The target was the large ribosomal subunit protein uL24 from Nanoarchaeota. Its binding site lay mostly on loops and strands, where many arginines and lysines surrounded a patch of aromatic and other nonpolar side chains.

Target sequence: MVLEFKNIKYDNWYKGWKKSKQPRKQRKYLINAPIHIRRKIMCSTLSEEIRKILRIKSFPIRVGDYVRILRGKFRGTEGLVVKVDAKRYRVFVENAKYNSKTGKEIYYPIHHSKLMILKLNLTDKLRIEALIRKVKDRERVDEIIKKFSVGQEDVKKAIDIGRNI

Starting binder sequence: ESKMDRIVEKIKEFLENGQEEEAFDYLIDQLIELNEEEKEEYKIIVDDLRDALFIPEYFYEEGLIEDYEELKEVFADELMAVLEDYKEEKQ

In silico complex, binder last:
């Protein structure tokens, strides 16, 4: 029964993917992309407040960002990003977990397109520089650093949680 | 009603009757056809349905959940959440 469920799902899902012709180059690019490229592809929408200030719509998601889940079982849940899995293009969020029958806390793998960034982890100067290059207005980025950055204690918490996933 | 409305209703019927395996088989068949059509209007719901399939597979492959009945419950919960989002989007 478990083998039938697994085999049927996997085979049929794979066949459906392979039959699409129109986005074939994009799928091939995503499947073959090296990890550092995959991390750049993994963007999430910025909140309305951040978009108004920065005048950009999205930015690559990172551990320590504070997000809201927009769709699915955890719709409306907010929390810190604790892990980014570039191999599967999935993100793990602090409050999006399942307590299994064996008592294990299992974090849900969430696609980055379902997330909205409410606050940014700006503890990394290289990320701040990347943001300035994209926004091309340092004063707007400075406002985000002041109003919408995640605190260093919370960033450390997110990192510690992600190490245990 | 639209093709997607009929698909969603059929999946809901399977889940209400406790027929998770039939819902899974039906969903796989419909996703194959929908993937070939690639209609932009269905993109969000199709992506969400694909994610509902991904979650139990991930839990099983990572050794996080091994119990088949628990995996079926997880699948049903994920799928129902997708249907609820679809219903709210149409309102």
């Amino acid at each position: 029964m478990v083998l039938e469920f697994k085999n049927i799902k996997y085979d049929n899902w794979y066949k459906g993917w392979k039959k699409s012709k129109q986005p074939r180059k994009q799928r091939k690019y995503l499947i073959n992309a090296p990890i550092h490229i995959r991390r750049k592809i993994m963007c999430s929408t910025l909140s309305e407040e951040i978009r108004k200030i920065l005048r950009i719509k999205s930015f690559p998601i990172r551990v320590g960002d504070y997000v809201r889940i927009l769709r699915g079982k955890f719709r409306g849940t907010e929390g810190l990003v604790v892990k980014v899995d570039a191999k599967r293009y999935r993100v793990f969020v602090e409050n999006a977990k399942y307590n299994s029958k064996t008592g294990k806390e299992i974090y849900y793998p969430i696609h980055h397109s379902k997330l909205m960034i409410l606050k940014l982890n700006l503890t990394d100067k290289l990320r701040i520089e990347a943001l300035i290059r994209k926004v091309k207005d340092r004063e707007r980025v400075d406002e985000i650093i002041k109003k919408f950055s995640v605190g260093q204690e919370d960033v450390k918490k997110a990192i510690d949680i992600g190490r245990n996933i | 009603e639209s093709k997607m409305d009929r698909i969603v209703e059929k999946i809901k019927e399977f889940l209400e009757n406790g027929q998770e395996e039939e819902a899974f088989d039906y969903l796989i068949d419909q996703l194959i056809e929908l993937n070939e059509e690639e209609k932009e209007e269905y993109k969000i719901i199709v992506d969400d349905l694909r994610d509902a399939l991904f979650i139990p597979e991930y839990f099983y492959e990572e050794g996080l959940i091994e119990d088949y009945e628990e995996l079926k419950e997880v699948f049903a919960d994920e799928l129902m959440a997708v249907l609820e989002d679809y219903k709210e989007e149409k309102q």

The design was a 91-residue minibinder that faced the site mainly with helices 3 and 4. Each step made one replacement in the parent, meaning the best binder up to that point. All the complexes were computer models, so both the structures and the binding outcomes were predicted rather than measured.

## Step 1: position 78

With E to D at position 78, in helix 4, the binder ended up with about the same predicted binding as the parent. E78 had rested against target Y108. The shorter aspartate kept that contact and the negative charge, and added a hydrogen bond to the tyrosine. The extra bond brought no evident benefit, and the parent was retained.

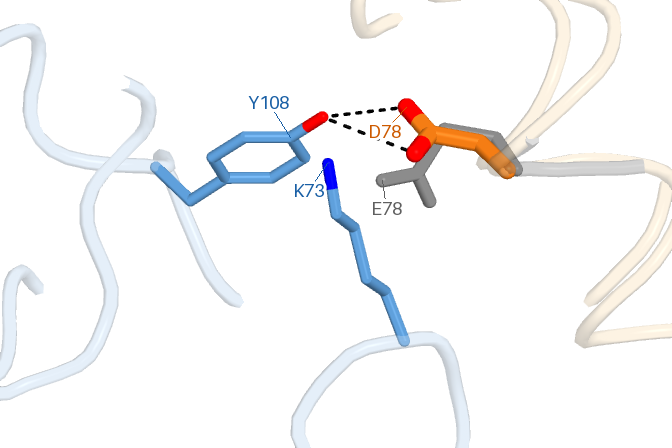
E to D at binder position 78, with the old side chain in gray, the new one in orange, and target K73 and Y108 in blue. The close-ups each come from a single predicted structure, whose polar contacts are dashed; the text counts only contacts that most of the models share.

## Step 2: position 39

K to Y at position 39, in helix 3, gave a worse binder in the prediction. Neither the lysine nor the tyrosine made lasting contact with the target. The binder shifted, bringing its F59 against target P109, but the contacts did not explain the decline. K39 stayed.

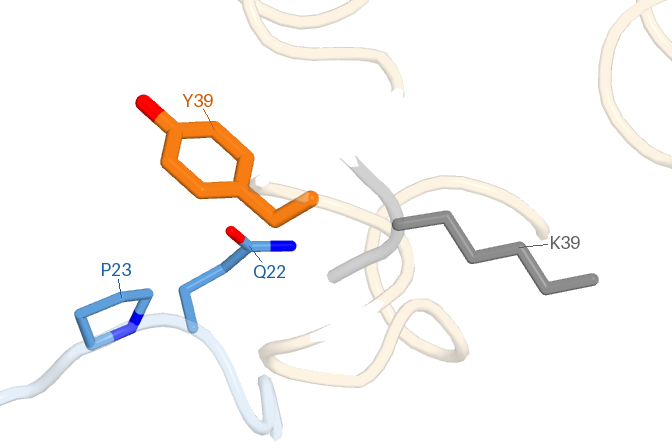
K to Y at binder position 39, shown with target Q22 and P23.

## Step 3: position 25

Judged against the parent, the variant with D to N at position 25 had a firmer predicted hold on the target. This helix 2 replacement removed a negative charge with little change in size, and neither side chain consistently touched the target. The binder repositioned and its F59 met target P109. That same contact had accompanied a loss in step 2, so it could not explain the gain alone. The N25 variant became the parent.

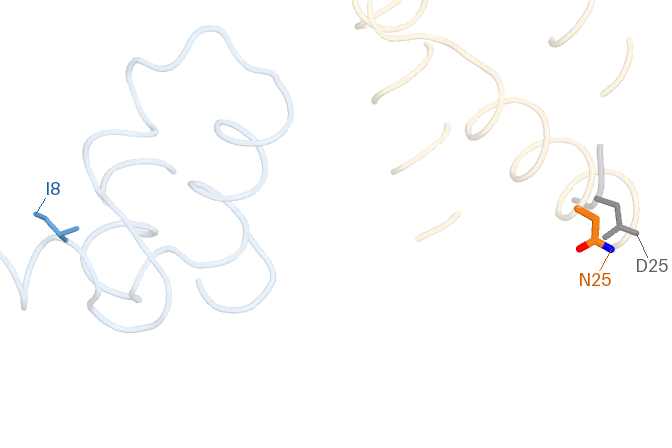
D to N at binder position 25, shown with target I8.

## Step 4: position 85

After D to E at position 85, in helix 4, the modeled interface was plausibly as stable as before. D85 had formed a hydrogen bond to the backbone of target G72 and a salt bridge to R75. The longer glutamate preserved these, lay against target R71 and R75, and also paired with the charge of R71. Meanwhile the binder moved and its A81 left target G72, so gains and losses may have balanced. The replacement was not kept.

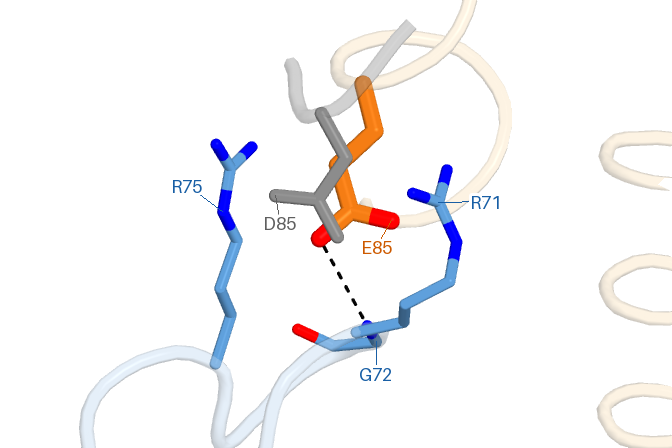
D to E at binder position 85, shown with target R71, G72 and R75.

## Step 5: position 48

Introduced into helix 3, D to T at position 48 was a setback for predicted binding. D48 had sat against target R71 and formed salt bridges with R71 and K114, whereas threonine merely touched K114. A neutral hydroxyl was probably a poor substitute for a carboxylate between these positive side chains. D48 stayed.

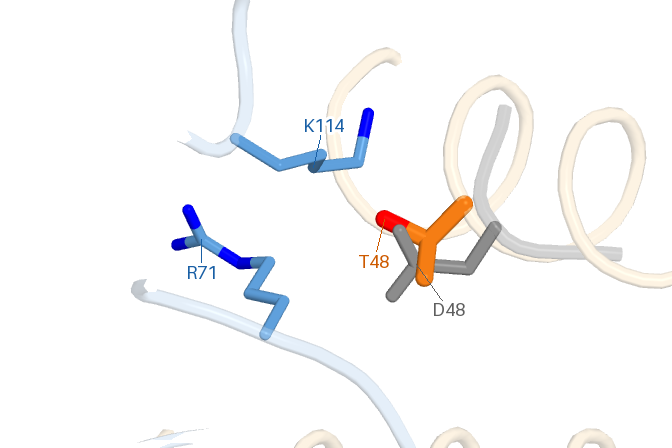
D to T at binder position 48, shown with target R71 and K114.

## Step 6: position 30

Here Q to E at position 30 kept predicted binding steady. This helix 2 residue had no persistent partner on the target as either an amide or an acid. Although the site was rich in positive charge, adding a negative charge away from it apparently offered little. The parent was unchanged.

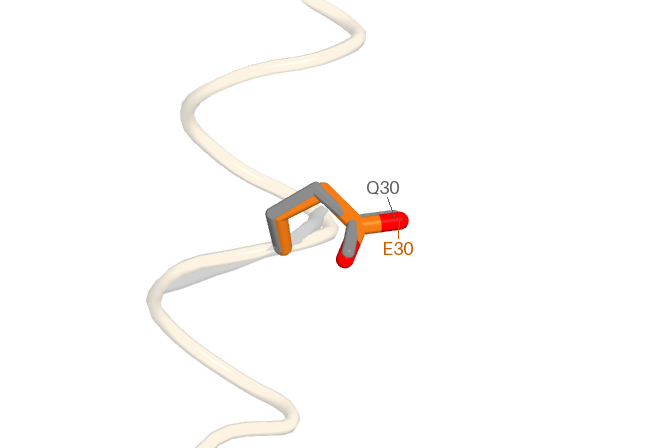
Q to E at binder position 30, with the old binder overlaid on the new pose and no target residue near enough to draw.

## Step 7: position 51

With D to W at position 51, in helix 3, the design ended up a far weaker binder in the prediction. D51 had formed salt bridges with target R90 and K114. Tryptophan gave these up and lay against target P109, I110 and H111 instead.

The binder also shifted. Its F54 and Y58 came away from target R88, with Y58 now meeting R90, and its D48 stopped packing against target R71. The bulky ring seemed to cost both charge pairing and the fit of its neighbors, outweighing the new surface it covered. D51 was retained.

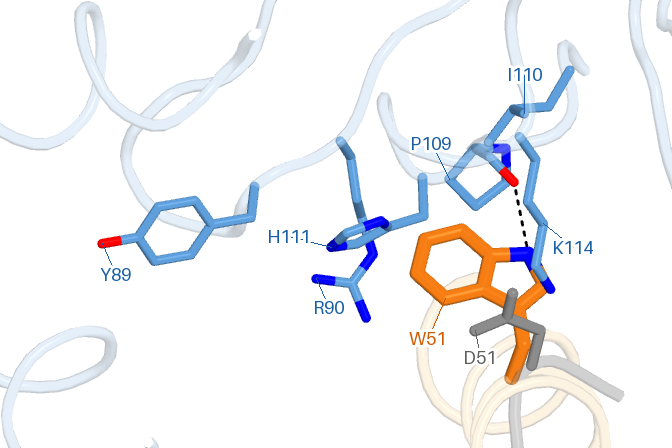
D to W at binder position 51, shown with target R90, P109, I110, H111 and K114.

## Step 8: position 81

A to E at position 81, in helix 4, made for a much worse predicted binder. The small alanine had fitted against target G72 and K73, while glutamate touched only K73 and formed no salt bridge with it. In the altered pose, binder L53 reached target W13 and binder E78 hydrogen-bonded to target Y108, but binder E89 lost its salt bridge to target R71. There was probably too little room beside this target loop for a long, charged side chain. A81 stayed.

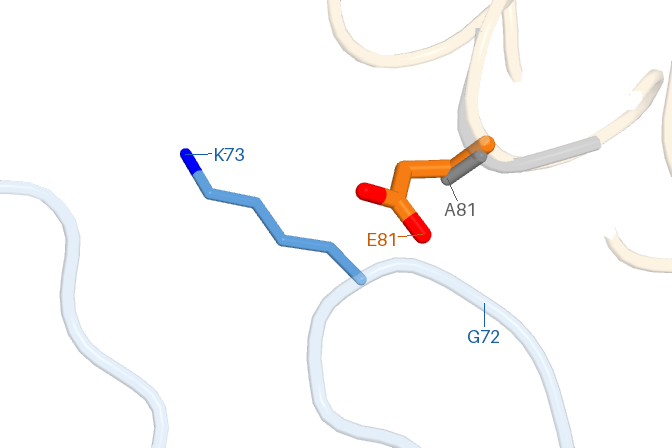
A to E at binder position 81 beside target G72 and K73, with the old binder overlaid on the new pose.

## Step 9: position 59

Compared with the parent, the variant with F to N at position 59 had a far looser predicted grip. From helix 3, F59 had covered target I106, Y108 and P109, a largely nonpolar surface well suited to an aromatic ring. The variant could not be placed reliably on the target, so its contacts were unknown. A small polar amide presumably could not replace the ring's hydrophobic packing, and F59 was kept.

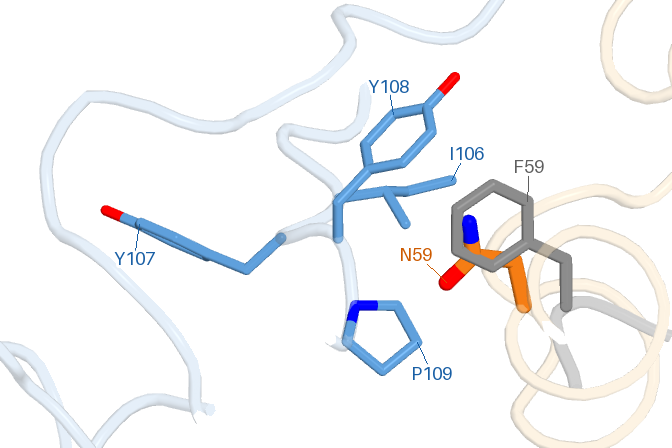
F to N at binder position 59, with the variant overlaid on the parent's pose beside target I106, Y107, Y108 and P109.

## Step 10: position 78

The modeled interface after E to T at position 78 was plausibly about as stable as the parent's. In this parent, E78 on helix 4 only grazed target K73 and Y108. Threonine hydrogen-bonded to Y108, while the binder shifted and its D51 lost packing against target K114. As in step 1, a bond to this tyrosine brought no clear advantage, suggesting a position tolerant of different polar side chains. E78 remained.

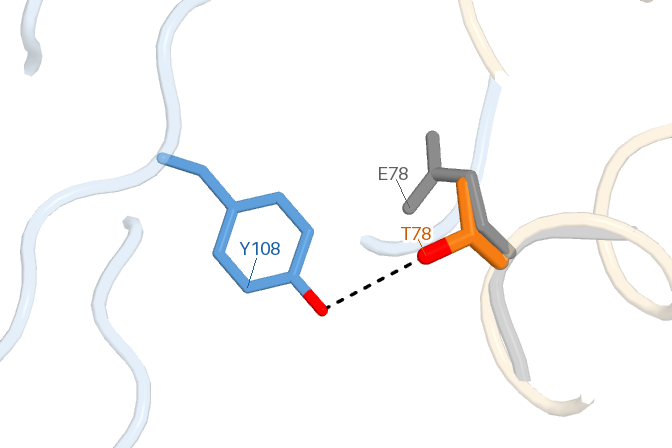
E to T at binder position 78 beside target Y108, with the old binder overlaid on the new pose.

## Step 11: position 62

In this binder, E to A at position 62 set predicted binding back. E62, near the end of helix 3, had formed a salt bridge with target R88, and alanine found no lasting contact. As the binder moved, its E78 paired with target K114 and its D85 leaned on target R71, but its D48 lost the salt bridge to K114. The broken charge pairs may have mattered more than the new contacts. The parent was retained.

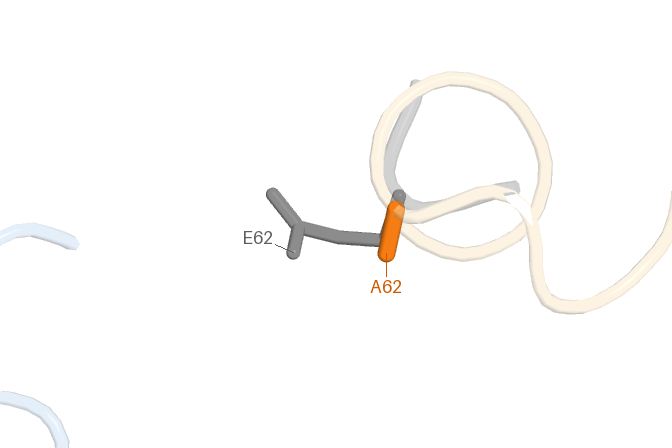
E to A at binder position 62, with the old binder overlaid on the new pose and no target residue near enough to draw.

## Step 12: position 62

Here E to D at position 62 lowered predicted binding. Aspartate kept the salt bridge to target R88, but the binder settled differently. Its F59 gained contact with target Y98, and its E78 hydrogen-bonded to target Y108 and the K73 backbone. However, binder D48 and E89 lost their salt bridges to target K114 and R71, respectively.

Both replacements at position 62 had thus moved the binder and broken the pairing of D48 with K114. Glutamate's length probably let it reach R88 without disturbing the rest of the interface. E62 stayed.

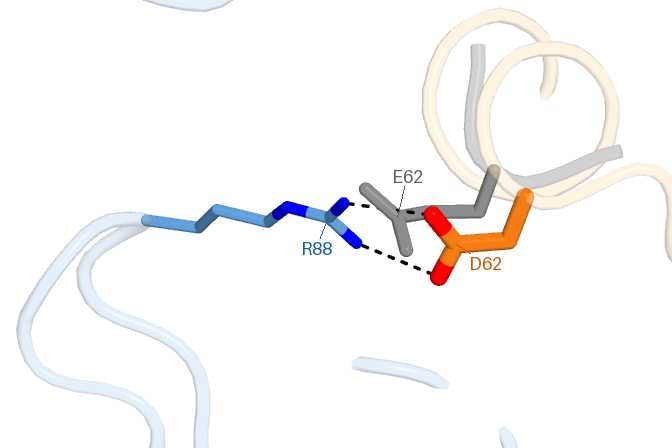
E to D at binder position 62 beside target R88, with the old binder overlaid on the new pose.

## Step 13: position 85

Set against the parent, the variant with D to Q at position 85 was predicted to hold the target more firmly. On helix 4, glutamine gave up aspartate's salt bridge to target R75, kept the hydrogen bond to the G72 backbone, added another to the L70 backbone, and lay along R71 and R75. Elsewhere, binder E78 gained packing and a backbone hydrogen bond with target K73, while binder D51 and A81 lost packing against target K114 and G72, respectively.

The similarly long glutamate in step 4 had also rested on these arginines, without benefit. The difference may have been glutamine's amide, which could donate a hydrogen bond to a backbone carbonyl as a carboxylate could not. Q85 was carried forward with N25 in the new parent.

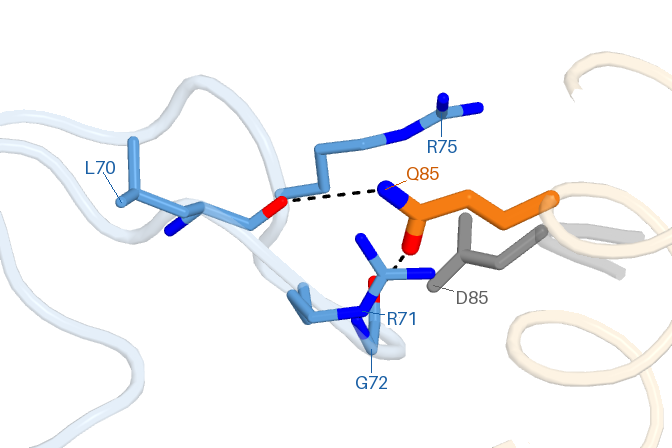
D to Q at binder position 85, shown with target L70, R71, G72 and R75.

## Step 14: position 77

Following D to E at position 77, in helix 4, the computed interface was plausibly no more or less stable. The binder shifted, but either acid formed a salt bridge with target K73. The flexible lysine could probably accommodate both lengths. The parent kept D77.

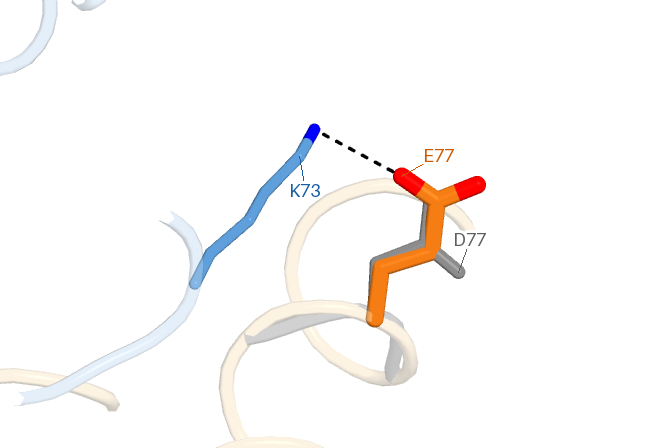
D to E at binder position 77 beside target K73, with the old binder overlaid on the new pose.

## Step 15: position 48

Brought into the parent, D to N at position 48 was a predicted setback for binding. On helix 3, asparagine hydrogen-bonded to target K114, but lost aspartate's packing against R71 and its salt bridges to R71 and K114. Binder E78 and A81 also moved their packing from target K73 to G72. Because asparagine nearly matched aspartate in shape, this result and step 5 pointed to negative charge as the likely requirement. D48 stayed.

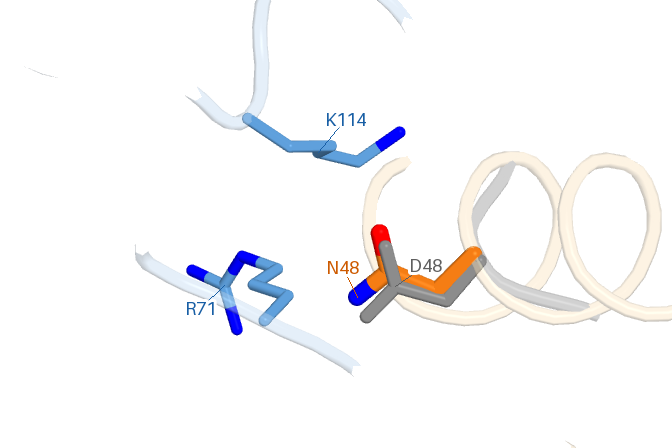
D to N at binder position 48 beside target R71 and K114, with the old binder overlaid on the new pose.

## Step 16: position 59

Here F to E at position 59 sharply lowered predicted binding. The helix 3 ring that had rested on target I106, Y108 and P109 was gone, and no trustworthy arrangement of the complex emerged. As with asparagine, the likely cause was a polar group facing a nonpolar patch, whatever the positive charge nearby. F59 was retained.

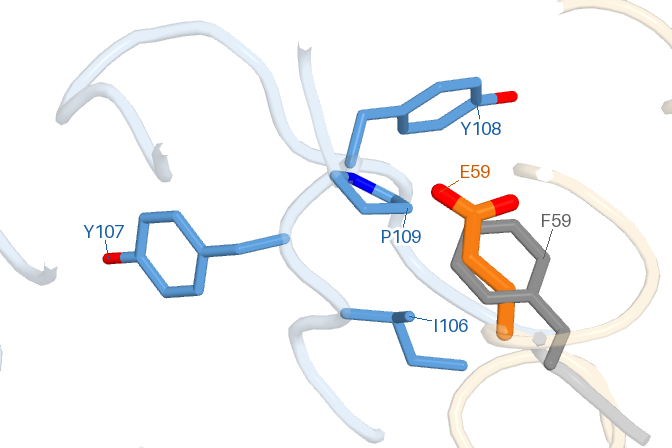
F to E at binder position 59, with the variant overlaid on the parent's pose beside target I106, Y107, Y108 and P109.

## The resulting design

The best design combined D to N at position 25 with D to Q at position 85. It was predicted to bind far better than the starting binder, and its interface was modeled with confidence.

Final binder sequence: ESKMDRIVEKIKEFLENGQEEEAFNYLIDQLIELNEEEKEEYKIIVDDLRDALFIPEYFYEEGLIEDYEELKEVFADELMAVLEQYKEEKQ

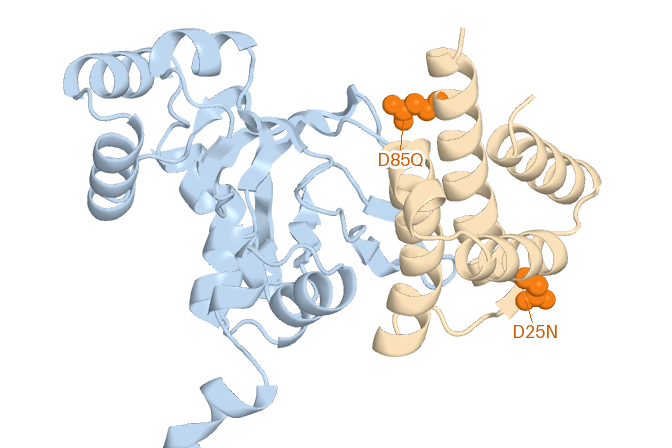
The whole final complex, with the target in pale blue, the binder in pale orange, and the changed side chains N25 and Q85 as orange spheres.

The predictions favored a nonpolar center ringed by well-placed acids. At the center, binder F59 covered target I106, Y108 and P109. Binder F54, I55, Y58, L64, I65 and V74 extended the packing, though they were never varied. Around it, the models preferred binder D48 for target R71 and K114, D51 for target R90 and K114, and the longer E62 for target R88.

Along the target loop from L70 to R75, they favored a small residue at binder position 81 and, at 85, a glutamine able to hydrogen-bond to the backbone. Away from the interface, N25 was preferred to aspartate and K39 to tyrosine, for reasons the contacts did not reveal. Binder positions 30, 77 and 78 tolerated the polar replacements tried.

The changes to avoid, by these predictions, were above all a polar residue at binder position 59, a bulky aromatic at 51 and a long acid at 81, followed by neutralizing position 48 or shortening position 62.